The starting design was a nanobody modelled against a helical face of a YdhG-like domain-containing protein from Pseudomonadota, with all three of its CDR loops touching the target.

Target sequence: MRKTEDAVLALLEDIGSTHGHLLQVVQRVRQVVEECCGTVAESVKYGGILFSRVAPFCGVYAYTGHVSVEFGQGYLFDDPHGVLEGSGKFRRHIKLLTLADVQDKQLADYVRQALKH

Starting nanobody: ELQLVESGGGLVQAGGSLTVSCAASGFSLKLSTMGWSRQAPGKERELVAGISLRGSTTYADTVKGRFTISRDNAKNTLYLQMNSLKPEDTAMYYCARSYLQPTSLSDFRYWGQGTQVTVSG

Predicted starting complex, target first:
């Protein structure tokens, strides 16, 4: 059993225990990333899951009350749906409160943009 | 690439037993919700069984008590043990992956060609 997989499983179990319903939001994010990317590497960094192909392209983090999907070069993205947040130079994120937000905020479009950059 | 390879199908007499297997590659079974669906000739595909990330199982009413879903995380392989088989169980059996405990076929993703189970008598 790979050490990285054990860490991801442990994190998912922790999220389920501490944040309840937000585990399902994290799981839907993982599904969307896979649908956009195909085979993707997952690793635990900074209390969340970092998604990588050749290099990292986004991460998912569960907080009290919401899930954040973070894009290190989100400043380059078109934001036609007005869902990107963040005041920093490069990093942007999408805040998700419910499963429905994953589709309603068009997460897949932003993941596809991350894969292009 | 993500791959699911079903095997173990065949011809079996009514009342008999059969185990079908699904070998997964490109992802970890233990980090996924997995399931089995089936499609009989001329019929719509239907969900048969599911197993969640934490090992919780669900079954269609038509197979409950007769079929058992299980997995071997070390071999990255999913199983469906089918007992007390009926001619109505004749179908192509597909394994599939989801991240959520599935309540409909649309939650599943399929990458295999399936394995045929034929129940005679």
């Amino acid at each position: 059993m790979r050490k990285t997989e054990d860490a991801v499983l442990a994190l998912l179990e922790d999220i389920g225990s501490t944040h309840g319903h937000l585990l399902q939001v994290v799981q839907r994010v993982r599904q969307v990333v896979e649908e956009c990317c195909g085979t993707v590497a997952e690793s635990v960094k900074y209390g969340g899951i970092l998604f990588s192909r050749v290099a990292p392209f986004c991460g998912v983090y569960a907080y009290t009350g919401h899930v954040s999907v973070e894009f290190g070069q989100g400043y380059l993205f078109d934001d036609p749906h007005g869902v990107l947040e963040g005041s920093g130079k490069f990093r942007r994120h999408i805040k998700l409160l419910t499963l429905a937000d994953v589709q309603d905020k068009q997460l897949a479009d932003y993941v596809r943009q991350a894969l292009k950059h | 690439e993500l791959q699911l390879v079903e095997s173990g199908g065949g011809l079996v007499q009514a009342g008999g037993s059969l185990t079908v297997s699904c070998a997964a590659s490109g992802f970890s079974l233990k980090l996924s919700t997995m399931g089995w669906s089936r499609q009989a000739p001329g019929k719509e595909r239907e969900l048969v069984a599911g197993i969640s990330l934490r090992g919780s199982t669900t079954y269609a009413d038509t197979v409950k008590g007769r079929f058992t879903i299980s997995r071997d995380n070390a071999k990255n392989t999913l199983y469906l043990q089918m007992n007390s088989l009926k001619p109505e169980d004749t179908a192509m059996y597909y394994c599939a992956r989801s991240y959520l405990q599935p309540t409909s076929l649309s939650d599943f993703r399929y990458w295999g060609q399936g394995t045929q189970v034929t129940v005679s008598g």

Numbering runs sequentially along each chain, not by an antibody scheme. In CDR1, Lys30 and Leu31 lay against the target helix bearing Glu5 and Leu9, with Lys30 also forming a salt bridge to the target's Asp6. Leu53 of CDR2 sat further along that helix. In CDR3, Tyr99 and Leu100 covered the target's surface from Gln24 to Glu34, while Arg97 and Arg109 paired with its Glu34 and Glu35, respectively. All structures and outcomes described here were predicted by computation, and none was measured.

The first variant, Leu31→Phe in CDR1, was computed to be unfavorable relative to the start. Leucine had nestled against the target's Glu5, Val8 and Leu9 and made a backbone hydrogen bond with its Arg30. With phenylalanine the nanobody could not be placed reliably, perhaps because the ring was too bulky for that spot.

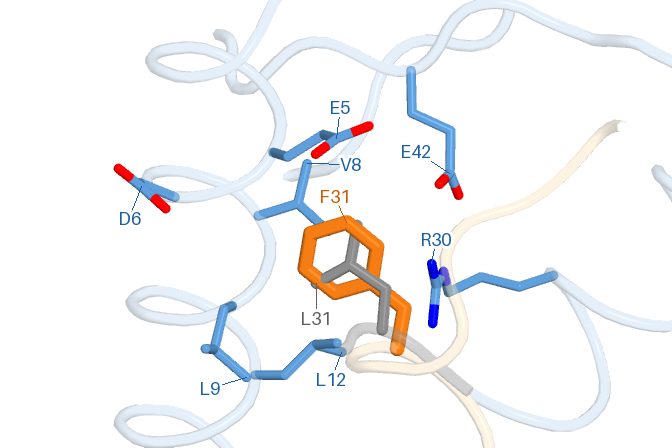
Leu31→Phe near target Glu5, Val8, Leu9 and Arg30, with the old side chain gray, the new one orange and target residues blue. Only one of the repeated predictions is pictured each time, with dashes for its possible hydrogen bonds; the text counts only contacts that most of the models share.

With Leu100→His in CDR3, computed binding went down. Leucine had rested on the target's Gln24, whereas the histidine variant gave no dependable binding geometry. A polar ring may be a poor substitute where an aliphatic side chain lies against the surface.

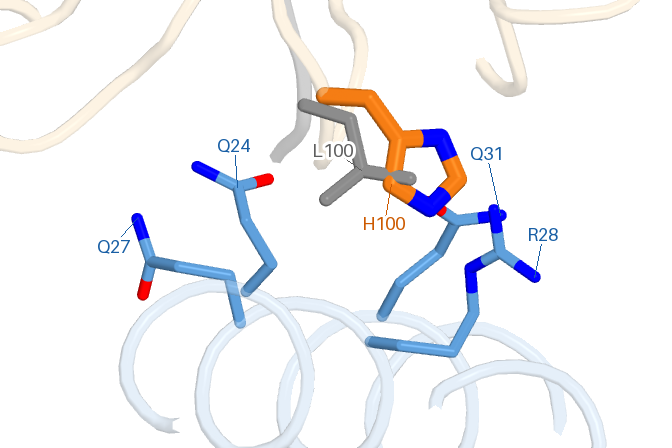
Leu100→His, overlaid on the earlier design's pose, beside target Gln24, Gln27, Arg28 and Gln31.

Ser98→Thr, also in CDR3, left computed binding about the same. Neither residue kept steady contact with the target, so the added methyl group had little to act on. A salt bridge appeared between the binder's Asp107 and the target's Arg28, without evident benefit.

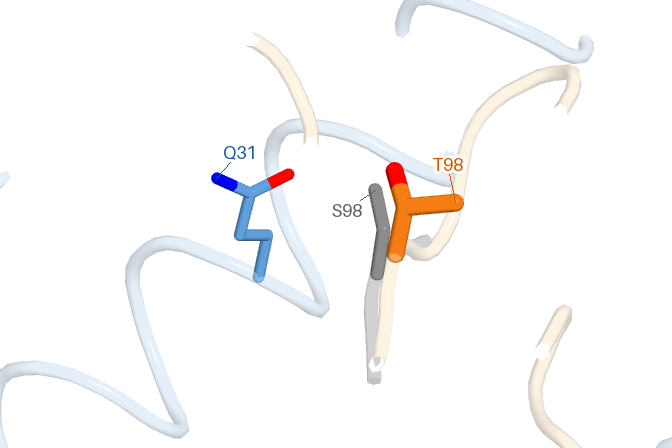
Ser98→Thr, shown with target Gln31.

Computed binding fell with Leu31→Val, and the model no longer settled on a convincing pose. Valine is hydrophobic but shorter than leucine and branched nearer the backbone, so it may not have reached the target's Val8 and Leu9 as well. The start remained the running best.

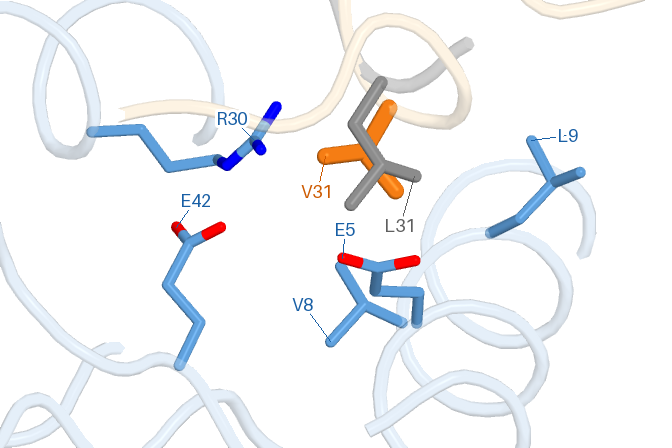
Leu31→Val among target Glu5, Val8, Leu9 and Arg30.

Tyr99→Phe in CDR3 was computed to be favorable and became the running best. The ring still lay against the target's Gln27, Arg30, Gln31 and Glu34, and the backbone hydrogen bond with Gln27 survived. The hydrogen bond to Glu34 went with the hydroxyl, and packing was also lost between binder Lys30 and target Glu5 and between binder Leu53 and target Leu9. These losses do not explain a gain, though the hydroxyl may have cost more in shedding water than its bond repaid.

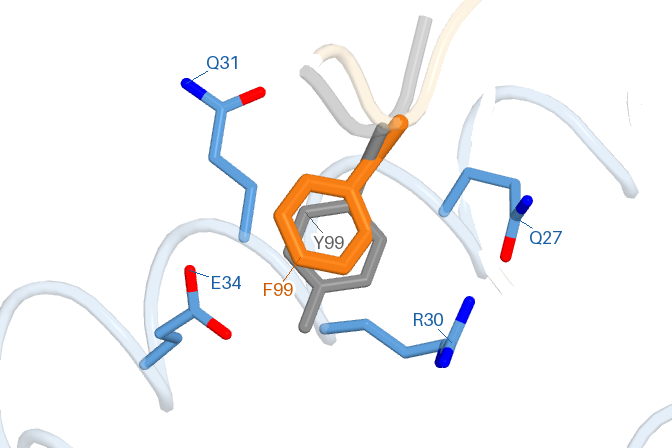
Tyr99→Phe beside target Gln27, Arg30, Gln31 and Glu34.

Added to the Phe99 design, Gln101→Phe was computed to be neutral and was not kept. This CDR3 position had no lasting contact with the target before or after, although the binder's Leu53 regained the target's Leu9. Extra hydrophobic area probably offers little without a surface to cover.

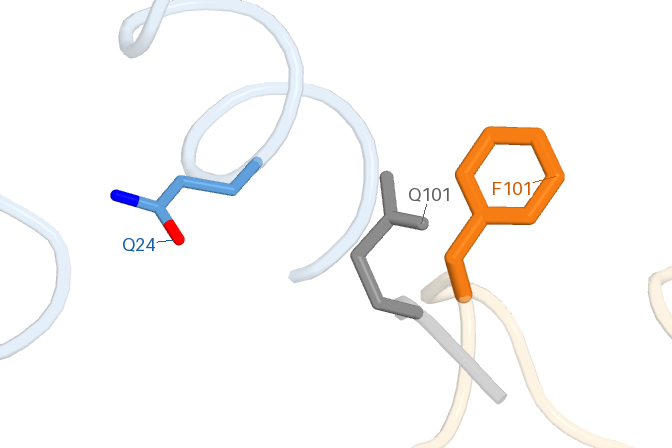
Gln101→Phe, shown with target Gln24.

Gly26→Leu in CDR1 made no appreciable difference to computed binding. Like glycine, the much larger leucine only grazed the target's Thr39, suggesting a position on the rim of the interface. Elsewhere, the binder's Arg109 came to rest on the target's Gln31.

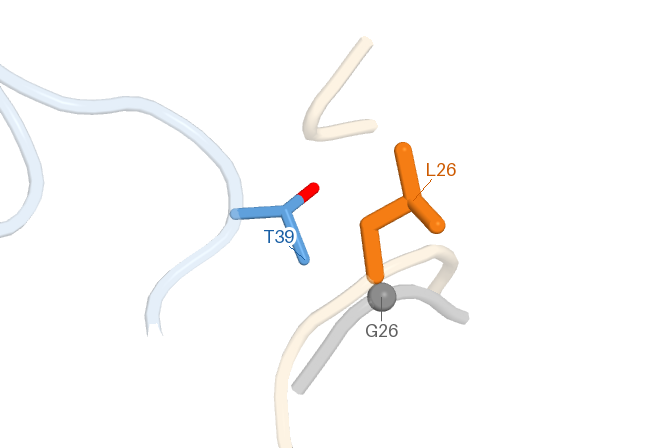
Gly26→Leu near target Thr39.

Computed binding also held level with Ser28→Tyr in CDR1. Serine had both touched and hydrogen-bonded to the target's Glu5, while tyrosine kept only the packing. Either the hydrogen bond was worth little or the ring made up for its loss.

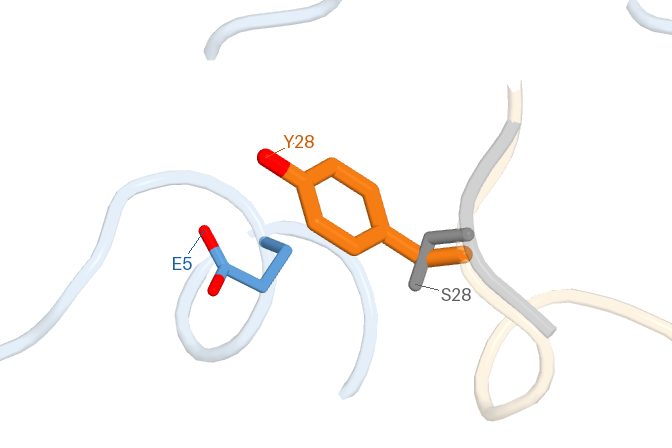
Ser28→Tyr next to target Glu5.

The CDR3 variant Arg109→Asn was computed to be about equal to the running best and was set aside. Arginine had formed salt bridges with the target's Glu34 and Glu35, whereas asparagine leaned on its Gln31 instead. Charge pairs exposed to water often contribute little net energy, which could explain why these were dispensable.

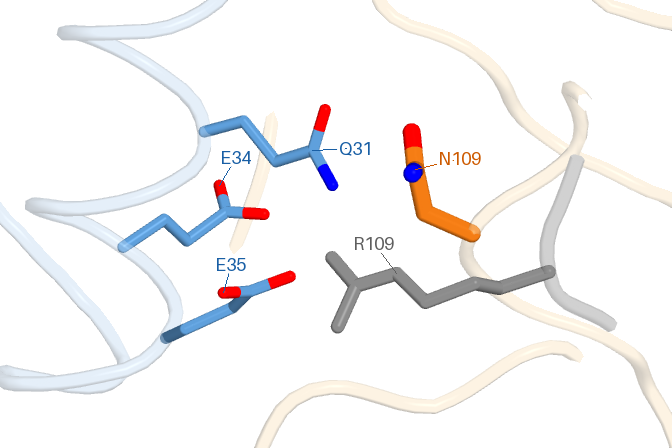
Arg109→Asn with target Gln31, Glu34 and Glu35.

Phe99→Leu sent computed binding down. Leucine preserved the backbone hydrogen bond with the target's Gln27 and still touched Arg30 and Gln31, but lost the ring's packing against Gln27 and Glu34. The binder's Leu100 picked up contacts with target Gln27 and Arg28, evidently not enough to compensate. A broad, flat ring seems better able to span these long side chains.

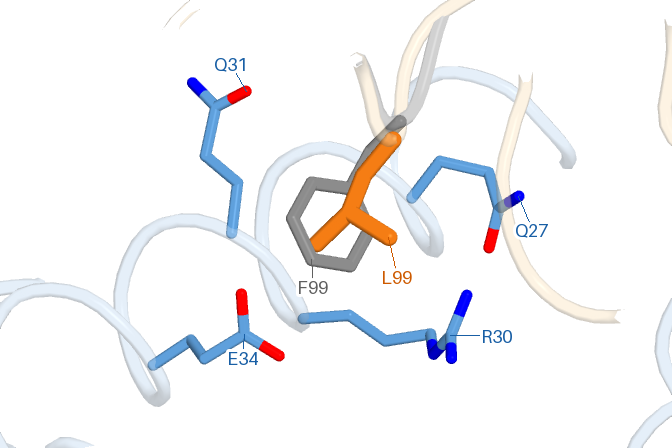
Phe99→Leu beside target Gln27, Arg30, Gln31 and Glu34.

With Ser32→Phe in CDR1, computed binding went up, and the running best now carried Tyr99→Phe + Ser32→Phe. Serine had made no stable contact, and phenylalanine merely brushed the target's Arg30. More happened in CDR2, where Leu53 settled against target Leu9 and Leu12 and Arg54 gained a hydrogen bond to target Ser17. Meanwhile, framework Leu2 left the target's Glu34. The benefit may therefore have been indirect, with the ring adjusting how the loops were seated.

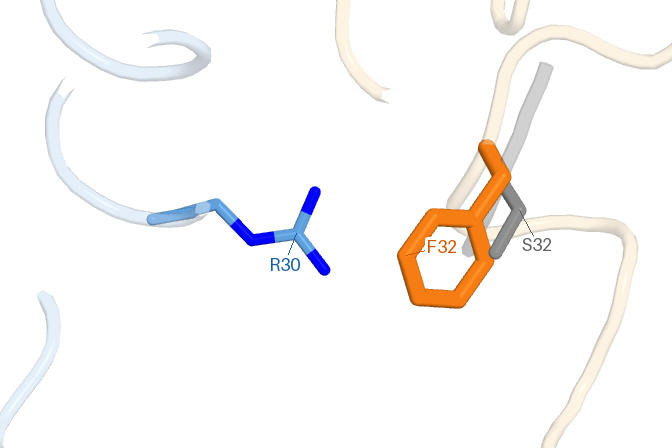
Ser32→Phe near target Arg30.

Against this new running best, Leu53→Arg in CDR2 was computed to be strongly unfavorable. Leucine had covered the target's Leu9 and Leu12, and with arginine no trustworthy pose emerged. The likely reason is that a charged group was brought onto a hydrophobic patch that could not replace the water around it.

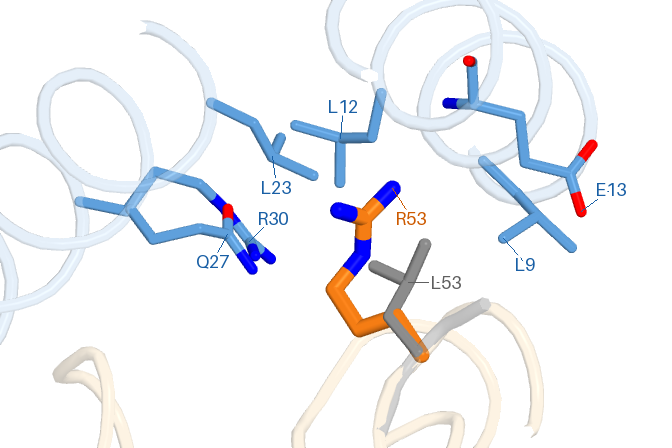
Leu53→Arg, overlaid on the earlier design's pose, with target Leu9, Leu12, Glu13 and Gln27.

Computed binding dropped sharply with Leu31→Gln. The model became too uncertain to show what replaced leucine's contacts with target Glu5, Val8 and Leu9. Glutamine is close to leucine in size, so its polar amide was probably the difficulty beside the nonpolar valine and leucine.

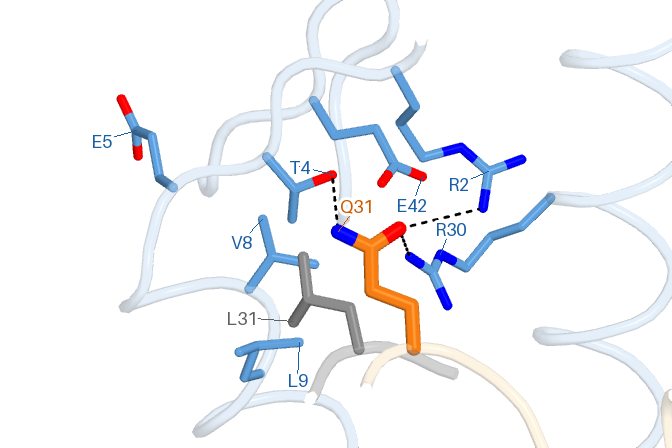
Leu31→Gln among target Glu5, Val8, Leu9 and Arg30.

Gln101→Asn was computed to be neither favorable nor unfavorable. In the running best, glutamine only skimmed the target's Gln24, while the shorter asparagine packed against it and made a backbone hydrogen bond with it. Added contacts need not mean stronger predicted binding, and the change was not kept.

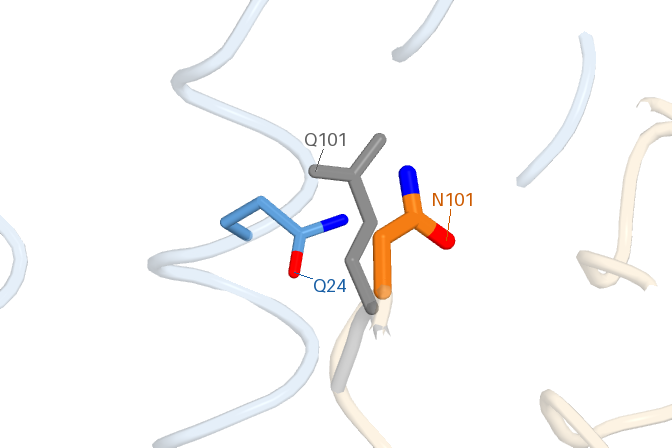
Gln101→Asn next to target Gln24.

Removing the same side chain, Gln101→Gly, likewise left computed binding essentially unchanged. Glycine had no persistent target contact, and the neighboring Leu100 lost touch with the target's Gln27. Together with the phenylalanine and asparagine variants, this suggested that the side chain at binder position 101 mattered little.

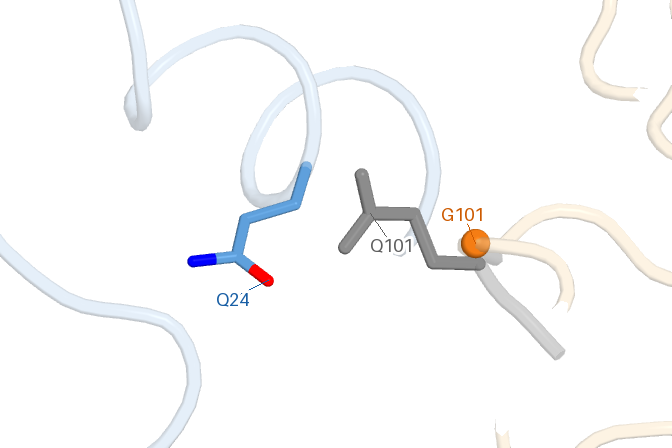
Gln101→Gly, shown with target Gln24.

For Ser28→Asp, computed binding went far down. Where serine had offered a hydrogen bond to the target's Glu5, aspartate set a negative charge close to that carboxylate. Since tyrosine had given up the same bond without penalty, repulsion is a more plausible cause than the missing bond.

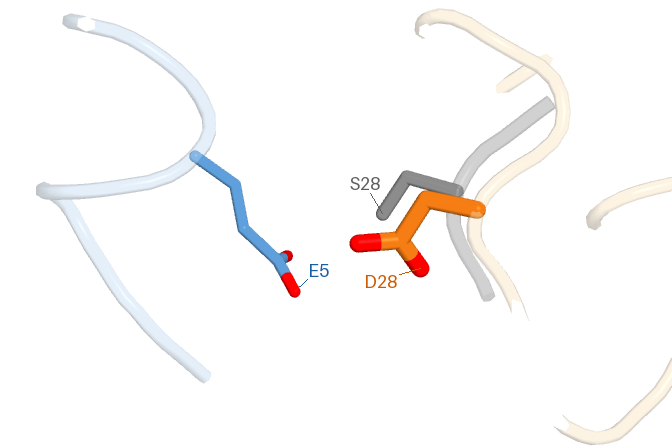
Ser28→Asp next to target Glu5.

Leu53→Thr was computed to be very unfavorable. Leucine had lain against both Leu9 and Leu12 of the target, but threonine scarcely reached Leu9, and the hydrogen bond from binder Arg54 to target Ser17 disappeared. Read alongside the arginine variant, this implied that the position needs both reach and a nonpolar tip.

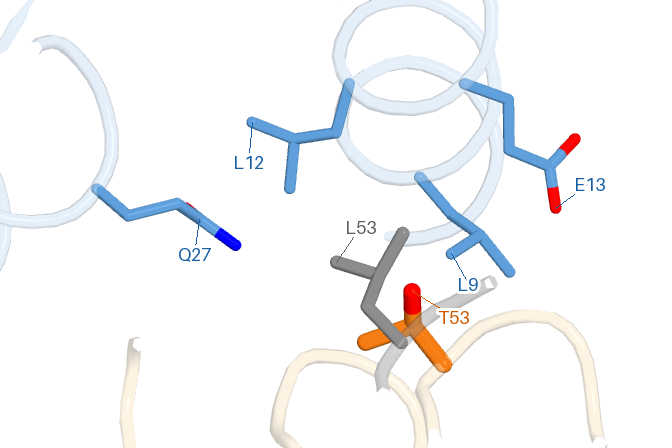
Leu53→Thr with target Leu9, Leu12, Glu13 and Gln27.

A steep fall in computed binding followed Leu31→Tyr. Leucine's fit against target Glu5, Val8 and Leu9 gave way to a complex that could not be modelled with confidence. Tyrosine combines the bulk of phenylalanine with a polar group, and the earlier variants had suggested that this site accepts neither.

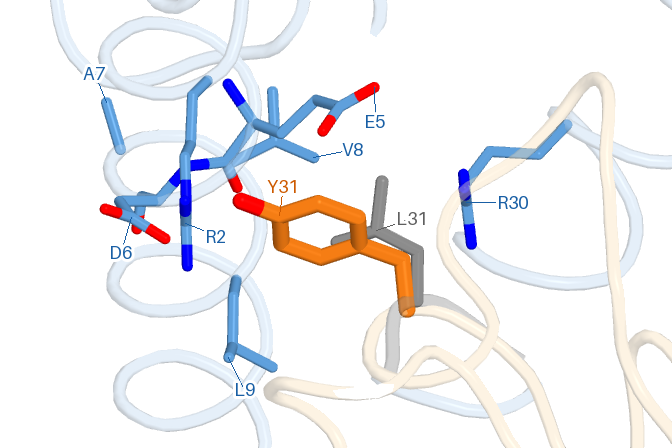
Leu31→Tyr, overlaid on the earlier design's pose, among target Glu5, Val8, Leu9 and Arg30.

Ser28→Ala raised computed binding and was carried forward. Serine's hydrogen bond to the target's Glu5 was replaced by simple packing against that residue. A methyl group may fit there with no hydroxyl to strip of water, and its small size could explain why it helped where tyrosine had not.

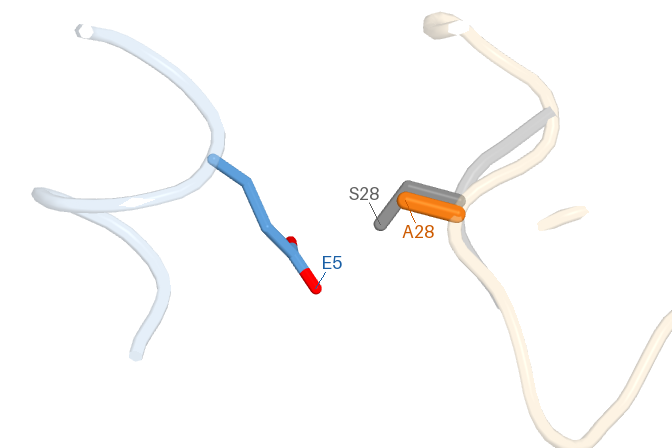
Ser28→Ala next to target Glu5.

The best design overall combined Ser28→Ala + Ser32→Phe + Tyr99→Phe. Its computed binding was far above that of the start, and its interface was predicted with moderate confidence.

Final nanobody: ELQLVESGGGLVQAGGSLTVSCAASGFALKLFTMGWSRQAPGKERELVAGISLRGSTTYADTVKGRFTISRDNAKNTLYLQMNSLKPEDTAMYYCARSFLQPTSLSDFRYWGQGTQVTVSG

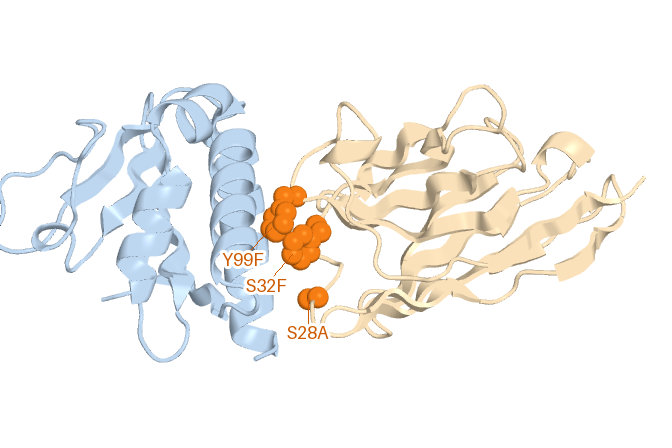
The whole final complex, with the target pale blue, the binder pale orange and the side chains that differ from the start as orange spheres.

Against this target, the predictions favor a binder that covers the hydrophobic strip of Val8, Leu9 and Leu12 with leucines at binder positions 31 and 53. On the target's other contact stretch, they favor phenylalanine at binder position 99, spanning Gln27, Arg30, Gln31 and Glu34, with leucine beside it at 100. In CDR1 they prefer a small, uncharged alanine at 28 and phenylalanine at 32, the latter probably for an indirect effect.

Around this core, the binder's Lys30, Arg54 and Arg97 met the target's Asp6, Ser17 and Glu34, respectively, though no variant tested their worth. Binder positions 26, 98, 101 and 109 tolerated the changes tried without gaining from them. The predictions argue against aromatic, shorter or polar replacements at 31, charged or small polar ones at 53, loss of the ring at 99, histidine at 100, and a negative charge at 28 facing the target's Glu5.